Engineer: The target is a META domain-containing protein from Pedobacter chinensis, possibly a single domain of it: MTLSLLSCRKDKDDDKLNLYEGTWEMKSSVNGLNGVRTDYSSGNGNIIILSGSSYEIFSNHQPVTKGTFQIVQETSILTNAMKNRIIYDNSSDVRTFIEKKDNNLTLFIDAYDGPSTIYVKK

The starting minibinder is: MSELERKLRRFVRRALREGIPEEEVRAFVREFRRNGGSSAALATMAQASPEMARIAAEVMRED

Folding the sequences together gives this model.
């Protein structure tokens, strides 16, 4: 019996979510206006956990909020380039973009003086 | 752009520039909550200022 040749399954629809999975601890942040950097020591407890389509956020080891997230592509107004945007709980009020390189996760707010914050994978 | 978003962006900018006394953070968050603030805003605050976000979370859990 022949195998189904019409198995046109698309198995990579969630690759963007899988890319960002992990437990991420804040490492540094940069003020978008003046470039001043703040560094955080290891064990600071400023954490974002991304798992599946769920997120949970802690600050100084205290829970802050949790919910669901989506990753979409949008044009950044600062760079005029297509970037990955994270959307929390279907809210679209703040344009937060997300990038991963190696074990670093960068979140930045797409505004003139928006912060850029780097997390490291734990 | 909503009034809540403008207020949030202004507050985050001030926090990054100079810090904000805890009492002022609590006052802002109470007003923000009264006007329908959401958990997505808390996620934004946590990215910008972990101290502010911790305080905000305490206020959002009141009552």
């Amino acid at each position: 019996m022949t195998l189904s040749l019409l198995s046109c399954r698309k198995d990579k629809d969630d690759d963007k979510l899988n890319l960002y999975e992990g437990t991420w601890e804040m490492k540094s942040s940069v003020n978008g206006l003046n470039g001043v950097r703040t560094d955080y020591s290891s064990g600071n407890g400023n954490i974002i956990i991304l798992s599946g389509s769920s997120y949970e956020i802690f600050s100084n080891h205290q829970p802050v909020t949790k919910g669901t997230f989506q990753i979409v592509q949008e044009t950044s107004i600062l760079t005029n380039a297509m970037k990955n945007r994270i959307i929390y709980d279907n809210s679209s009020d703040v344009r937060t973009f997300i990038e991963k390189k190696d074990n670093n996760l960068t979140l930045f707010i797409d505004a003139y003086d928006g912060p850029s914050t780097i997390y490291v994978k734990k | 752009m909503s009034e809540l978003e403008r207020k949030l962006r202004r507050f985050v900018r001030r926090a990054l520039r100079e810090g904000i006394p805890e009492e002022e953070v609590r006052a802002f968050v109470r007003e923000f909550r009264r006007n329908g603030g959401s958990s997505a805003a808390l996620a934004t605050m946590a990215q910008a200022s972990p101290e502010m976000a911790r305080i905000a979370a305490e206020v959002m859990r009141e009552d």

Analyst: All structures and effects on binding here are computed from a model of the interface, not measured.

Engineer: What does Arg17→Met do in the binder's first helix?

Analyst: Predicted binding is unchanged. Arginine only grazes the target's Asn31, while methionine rests against its Leu33. Elsewhere, binder Ser39 loses a hydrogen bond to target Asp89, so gain and loss may cancel. The starting design remains the parent.

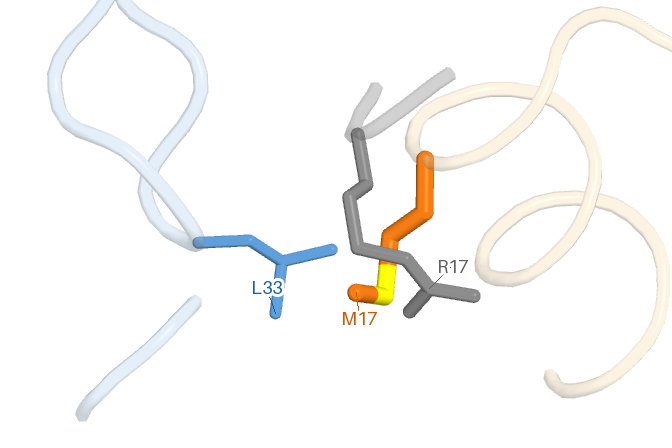
Arg17→Met near target Leu33, with the old side chain gray, the new one orange and the target's residues blue. In every panel, a dashed line is a polar contact in that particular model; the text counts only contacts that most of the models share.

Engineer: And Ser2→Asn, in the opening loop?

Analyst: It ranks about level with the parent and is not kept. Neither residue holds a steady contact with the target. A backbone hydrogen bond appears between binder Leu16 and target Asn31, without evident benefit.

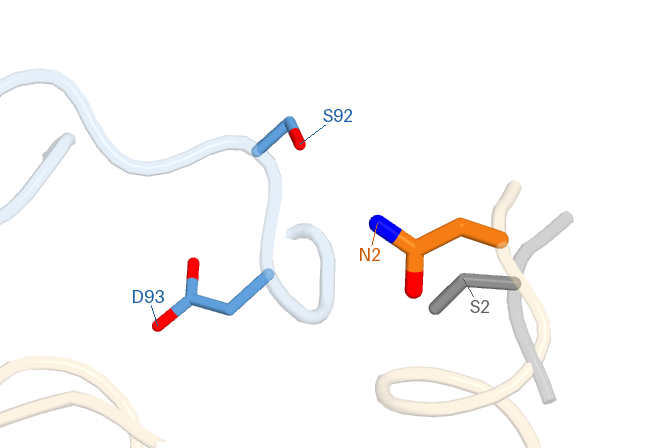
Ser2→Asn with target Ser92 and Asp93.

Engineer: How does Ala53→Met in helix 4 fare?

Analyst: Far worse in the ranking. Alanine sits against target Val64, and with methionine the binder has no reliable placement. The likely reason is that this spot fits a methyl group and little more.

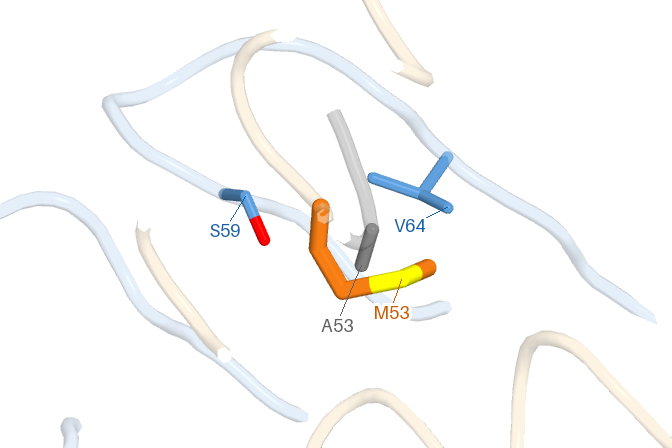
Ala53→Met with target Ser59 and Val64.

Engineer: What about Thr44→Val/Arg54→Leu, in helices 3 and 4?

Analyst: Predicted affinity is much higher, and this design becomes the parent. Valine keeps threonine's contact with target Val94 but replaces a hydroxyl with a methyl, which should suit that nonpolar neighbor. Arg54 only brushes target Ser59, Asn60 and Gln62, whereas leucine settles against Ser59 and Gln62. Binder Leu16 gains a backbone hydrogen bond to target Asn31, while binder Ser39 and Arg61 each lose a hydrogen bond. Because the edits come together, neither can take the credit alone.

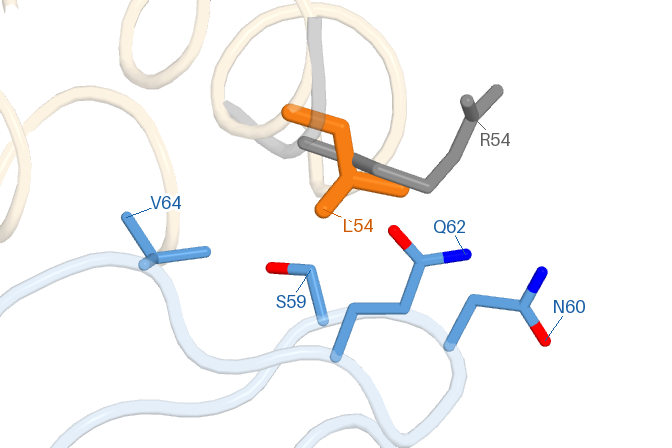
Arg54→Leu with target Ser59, Asn60, Gln62 and Val64.

Engineer: What happens with Arg61→Leu, near the end of helix 4?

Analyst: It is predicted to destabilize the complex severely. In this parent, arginine only skims target Pro63, and leucine has no steady contact. That small difference does not explain so large a drop, though leucine cannot offer the backbone hydrogen bond that arginine makes in the starting design.

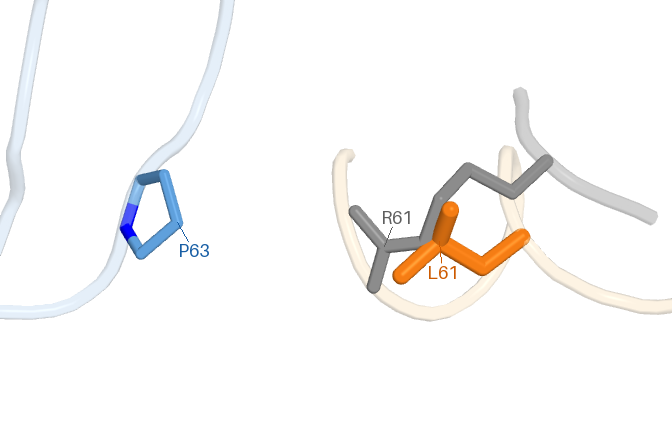
Arg61→Leu beside target Pro63.

Engineer: And Pro50→Leu/Arg61→Ile?

Analyst: Predicted binding is greatly reduced. In the parent, Pro50 nestles against target Met26 and Asn46, and Arg61 lies at the edge of target Pro63. The edited binder cannot be placed with confidence. Replacing Arg61 is already costly alone, so the proline's share is unclear.

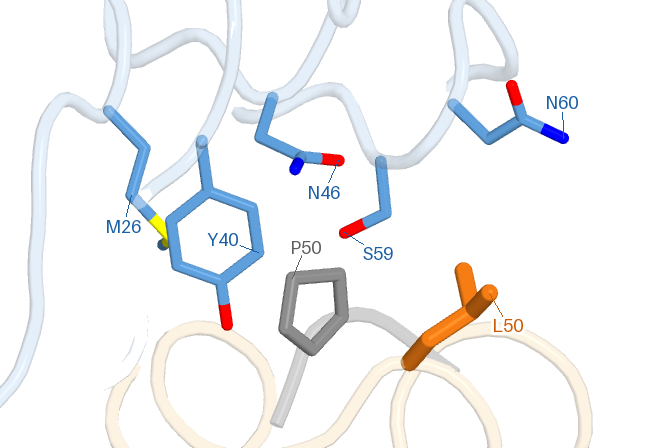
Pro50→Leu laid onto the parent's pose, with target Met26, Tyr40, Asn46, Ser59 and Asn60.

Engineer: How does Arg9→Met in helix 1 compare?

Analyst: The ranking hardly moves, so the parent stays. Arginine touches target Ala111 and forms a salt bridge with Asp113. Methionine instead meets target Val94 and Ile109, while binder Leu8 loses Val94. This looks like an even trade of charge pairing for hydrophobic contact.

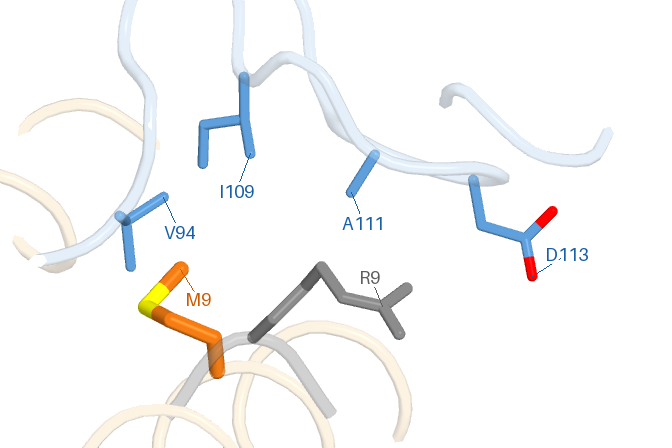
Arg9→Met with target Val94, Ile109, Ala111 and Asp113.

Engineer: What does Glu58→Arg do in helix 4?

Analyst: It improves predicted binding and is carried forward. Glutamate has no steady contact, and arginine just reaches target Gln62. More changes elsewhere: binder Ala43, Val44 and Ala48 gain contacts with target Tyr55, Tyr88 and Pro115, respectively. Helix 1 gives up contacts with target Asp93 and Val94, and the salt bridge from its Arg13 to Asp113. The benefit may come from closer seating of helix 3, since the arginine itself touches so little.

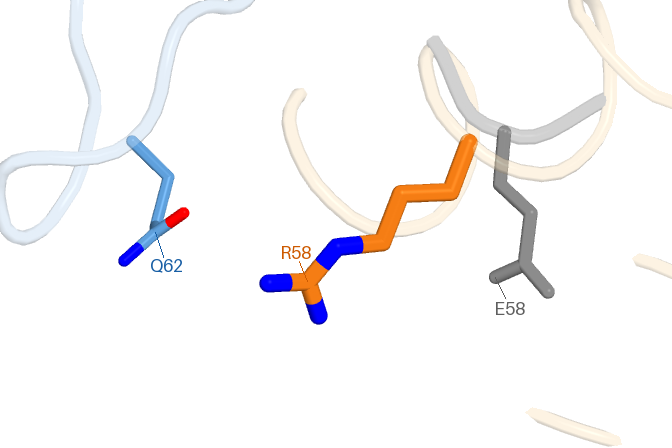
Glu58→Arg near target Gln62.

Engineer: What about Ala43→Glu/Leu54→Lys?

Analyst: That design ranks far worse. Ala43 lies against target Tyr55 and Tyr88, and Leu54 against target Ser59, Gln62 and Val64. After the edits, no dependable binding arrangement emerges. Burying glutamate against aromatic rings would plausibly be costly, but its effect cannot be separated from the lysine's.

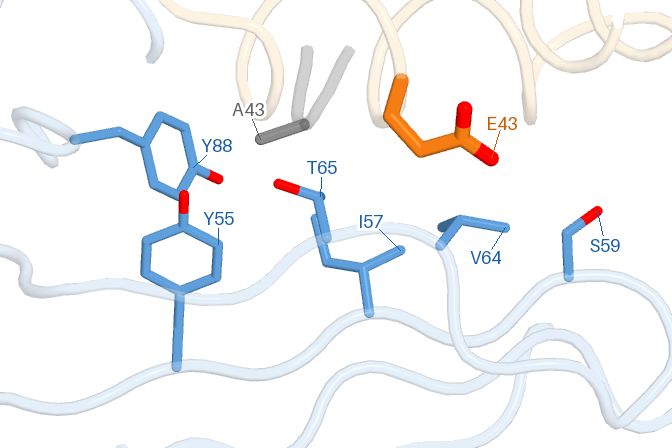
Ala43→Glu with target Tyr55, Ile57, Val64, Thr65 and Tyr88.

Engineer: And Asn35→Gly in helix 2?

Analyst: Predicted affinity is much lower. Asparagine leans on target Val94, while the glycine version docks differently, leaving that position faintly touching target Ser59. Glycine removes a side chain and can loosen a helix, though neither is established as the cause.

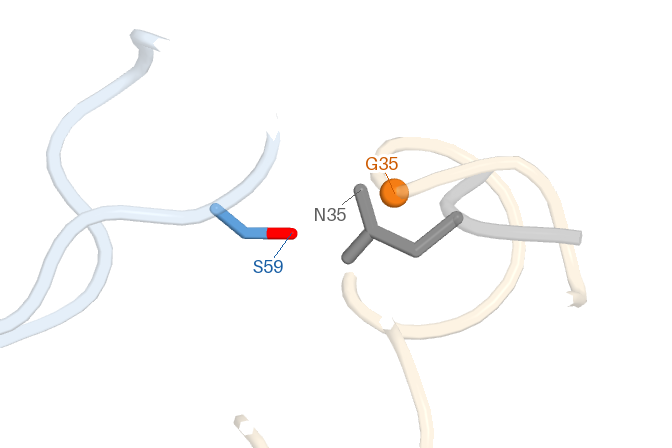
Asn35→Gly near target Ser59, with the parent binder laid onto the new pose.

Engineer: How does Arg30→Gly/Ala40→Ser do, in helices 2 and 3?

Analyst: Predicted binding is reduced. Position 30 has no steady target contact either way. Serine keeps alanine's contact with target Tyr88 and adds a backbone hydrogen bond to Asp89, but binder Val44 loses target Ile109. Glycine may weaken its helix, or serine may be too polar here; the pair leaves that open.

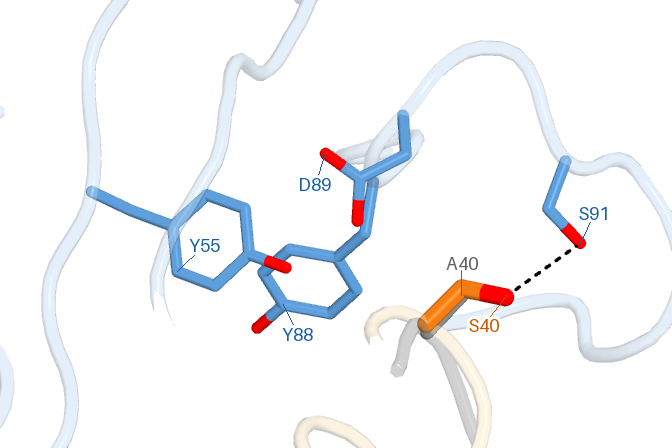
Ala40→Ser with target Tyr55, Tyr88, Asp89 and Ser91.

Engineer: What is the effect of Gln47→Met in helix 3?

Analyst: It is predicted to stabilize the complex, giving a new parent. Glutamine touches target Leu107 and makes a backbone hydrogen bond to Thr117. Methionine keeps both and also fits against Ile109, Pro115, Ser116 and Thr117. A flexible, nonpolar side chain probably suits this largely hydrophobic patch better than an amide. The gain comes despite binder Val44 losing target Ile109 and binder Pro50 losing target Tyr40.

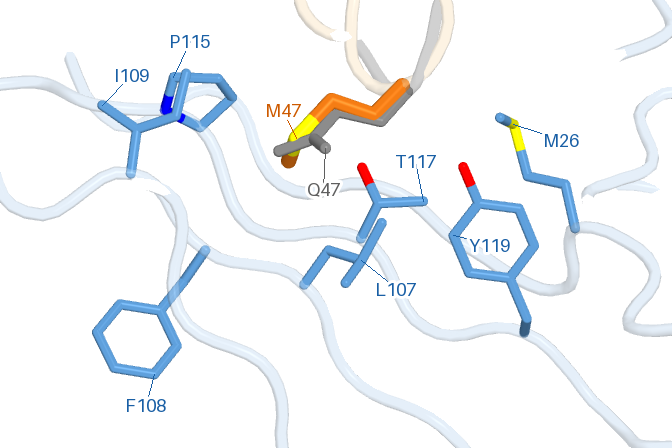
Gln47→Met with target Met26, Leu107, Ile109, Pro115, Thr117 and Tyr119.

Engineer: And Ala40→Val?

Analyst: Predicted affinity holds steady, and alanine is retained. Valine keeps the contact with target Tyr88 and extends to Asp89. There seems to be room for a slightly larger side chain, but no reward for it.

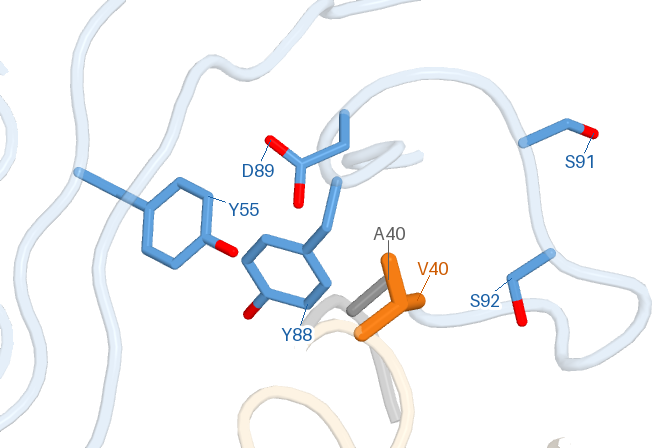
Ala40→Val with target Tyr55, Tyr88, Asp89, Ser91 and Ser92.

Engineer: What follows from Met47→Gly?

Analyst: A large fall in predicted binding. Methionine's contacts, from target Leu107 and Ile109 across to Thr117, give way to faint ones with Met26, Ser29 and Thr117. The hydrogen bond goes and the binder shifts, suggesting that this side chain anchors helix 3.

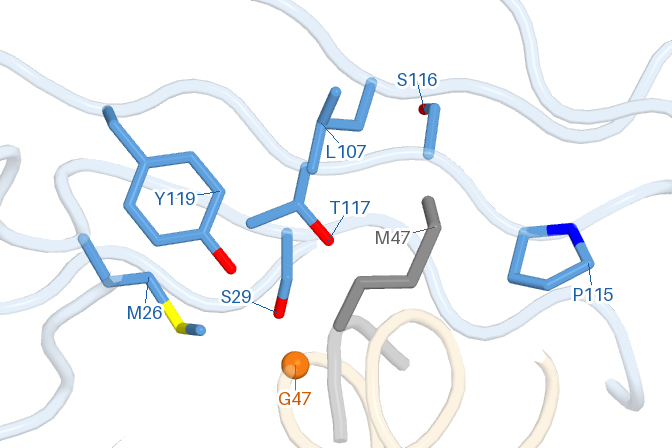
Met47→Gly with target Met26, Ser29, Leu107, Pro115, Ser116 and Thr117.

Engineer: How about Leu42→Ile in helix 3?

Analyst: It ranks worse. Both residues contact target Thr65. Binder Glu24 and Ser39 gain hydrogen bonds to target Asn31 and Thr65, and binder Asn35 meets target Asp93. However, Met47 loses target Ser116, and Arg61 loses its hydrogen bond to the backbone of target Val64. Isoleucine branches closer to the backbone, which may nudge the helix and disturb more valuable contacts.

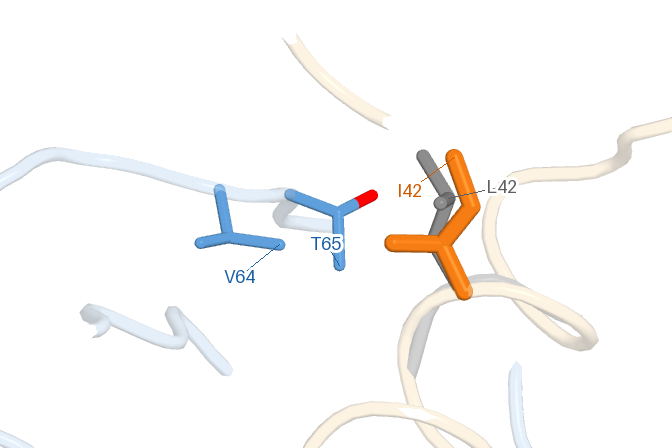
Leu42→Ile with target Val64 and Thr65.

Engineer: What does Pro50→Met do at the start of helix 4?

Analyst: Predicted affinity drops sharply. Proline contacts target Met26 and Asn46, with a backbone hydrogen bond to Ser59. Methionine keeps Met26 and reaches Ile57, but the other interactions go, the binder moves, and its Leu54 loses target Ser59 and Val64. The compact, rigid ring probably positions the whole helix, which also fits the earlier design containing Leu50.

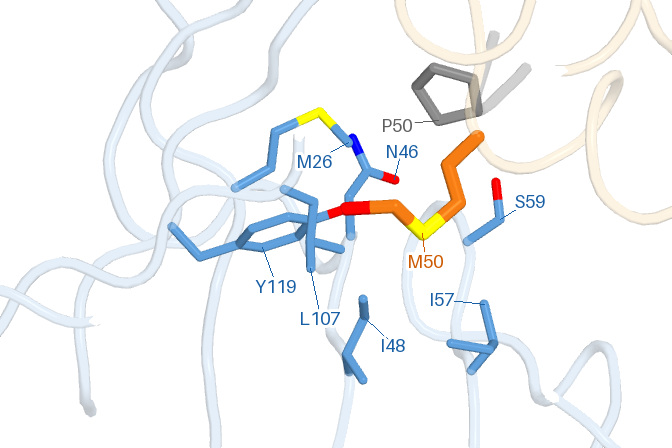
Pro50→Met with target Met26, Asn46, Ile57 and Ser59.

Engineer: And Ala40→Leu?

Analyst: It ranks far below the parent. Leucine keeps target Tyr88 and adds Ser91 and Val94, but binder Ala43, Val44 and Met47 lose target Tyr55, Tyr88 and Ser116, respectively. Since valine is tolerated, leucine probably exceeds the available space and levers helix 3 out of place.

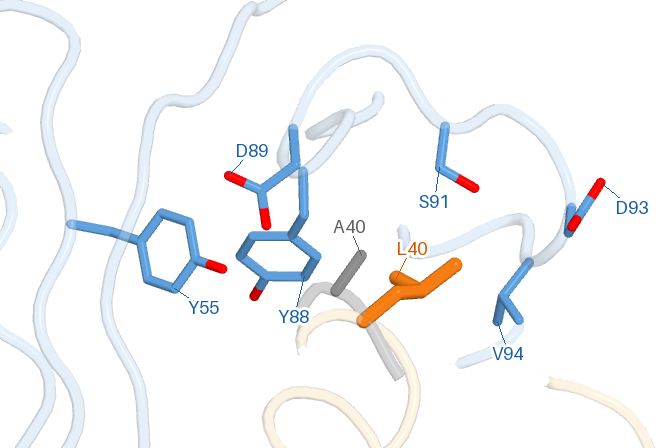
Ala40→Leu with target Tyr55, Tyr88, Ser91 and Val94.

Engineer: What about Leu54→Phe?

Analyst: This is predicted to destabilize the complex greatly. Leucine fits against target Ser59, Gln62 and Val64, whereas phenylalanine only grazes Ser59. The binder shifts, and its Arg61 loses the hydrogen bond to Val64's backbone. A broad, rigid ring seems to be the wrong shape here.

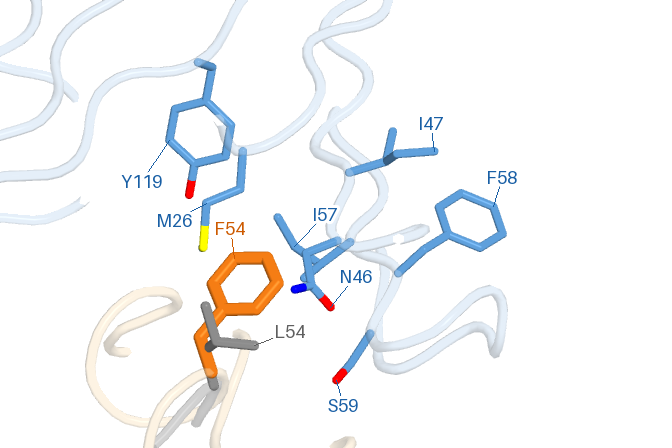
Leu54→Phe with target Met26, Asn46, Ile57 and Ser59, the parent binder laid onto the new pose.

Engineer: And Asn35→Gly/Leu54→Arg?

Analyst: Predicted binding is about the same, so the parent stands. Glycine gives up target Val94. Arginine keeps target Ser59 and Gln62 and trades Val64 for Asn60. Binder Ser39 gains a hydrogen bond to target Thr65, while Arg61 loses its bond to Val64. Asn35→Gly alone is very damaging in an earlier parent, so its effect appears to depend on context. Position 54 can evidently accommodate a flexible, charged side chain too.

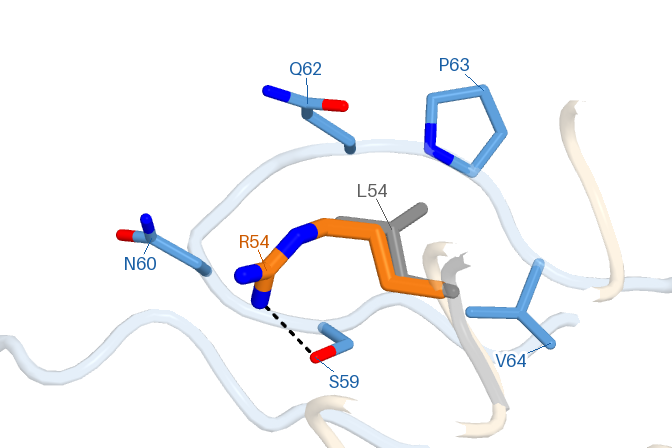
Leu54→Arg with target Ser59, Asn60, Gln62, Pro63 and Val64.

Engineer: Which design is best overall?

Analyst: The one carrying Thr44→Val/Gln47→Met/Arg54→Leu/Glu58→Arg. It ranks far better than the start and has a confidently predicted interface: MSELERKLRRFVRRALREGIPEEEVRAFVREFRRNGGSSAALAVMAMASPEMALIAARVMRED

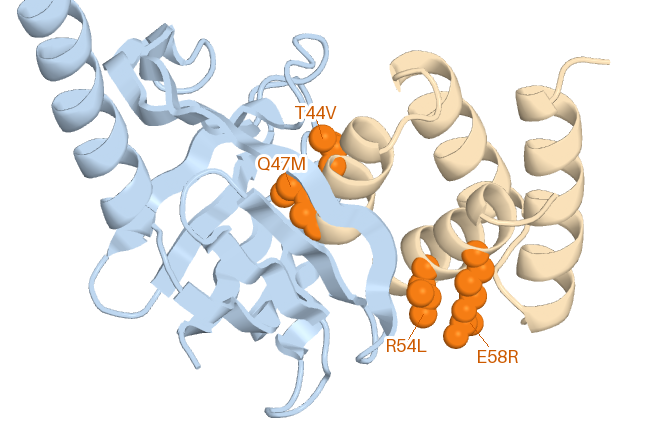
The whole final complex, target pale blue and binder pale orange, with side chains that differ from the start as orange spheres.

Engineer: What does this target want from a binder?

Analyst: The predictions favor an interface carried by helices 3 and 4. In helix 3, they favor methionine at 47 spanning the target patch around Leu107, Ile109 and Pro115, and leucine at 42 against Thr65. Small nonpolar residues face the target's Tyr55, Tyr88 and Val94: alanine or valine at 40, alanine at 43 and valine at 44, though the last two are never edited alone.

In helix 4, they favor proline at 50 and alanine at 53. Leucine suits 54, with arginine tolerated in one combination. In the best design, Arg58 hydrogen-bonds to target Gln62, and Arg61 to the backbone of Pro63 and Val64. Keeping Asn35 in helix 2 is the safer choice, while the edits at 2, 9 and 17 make little difference.

The predictions argue against bulk at 40, 50 and 53, phenylalanine at 54, glycine at 47, isoleucine at 42 and a nonpolar replacement for Arg61. Extra contacts at one position appear to help only when the neighboring residues stay well seated.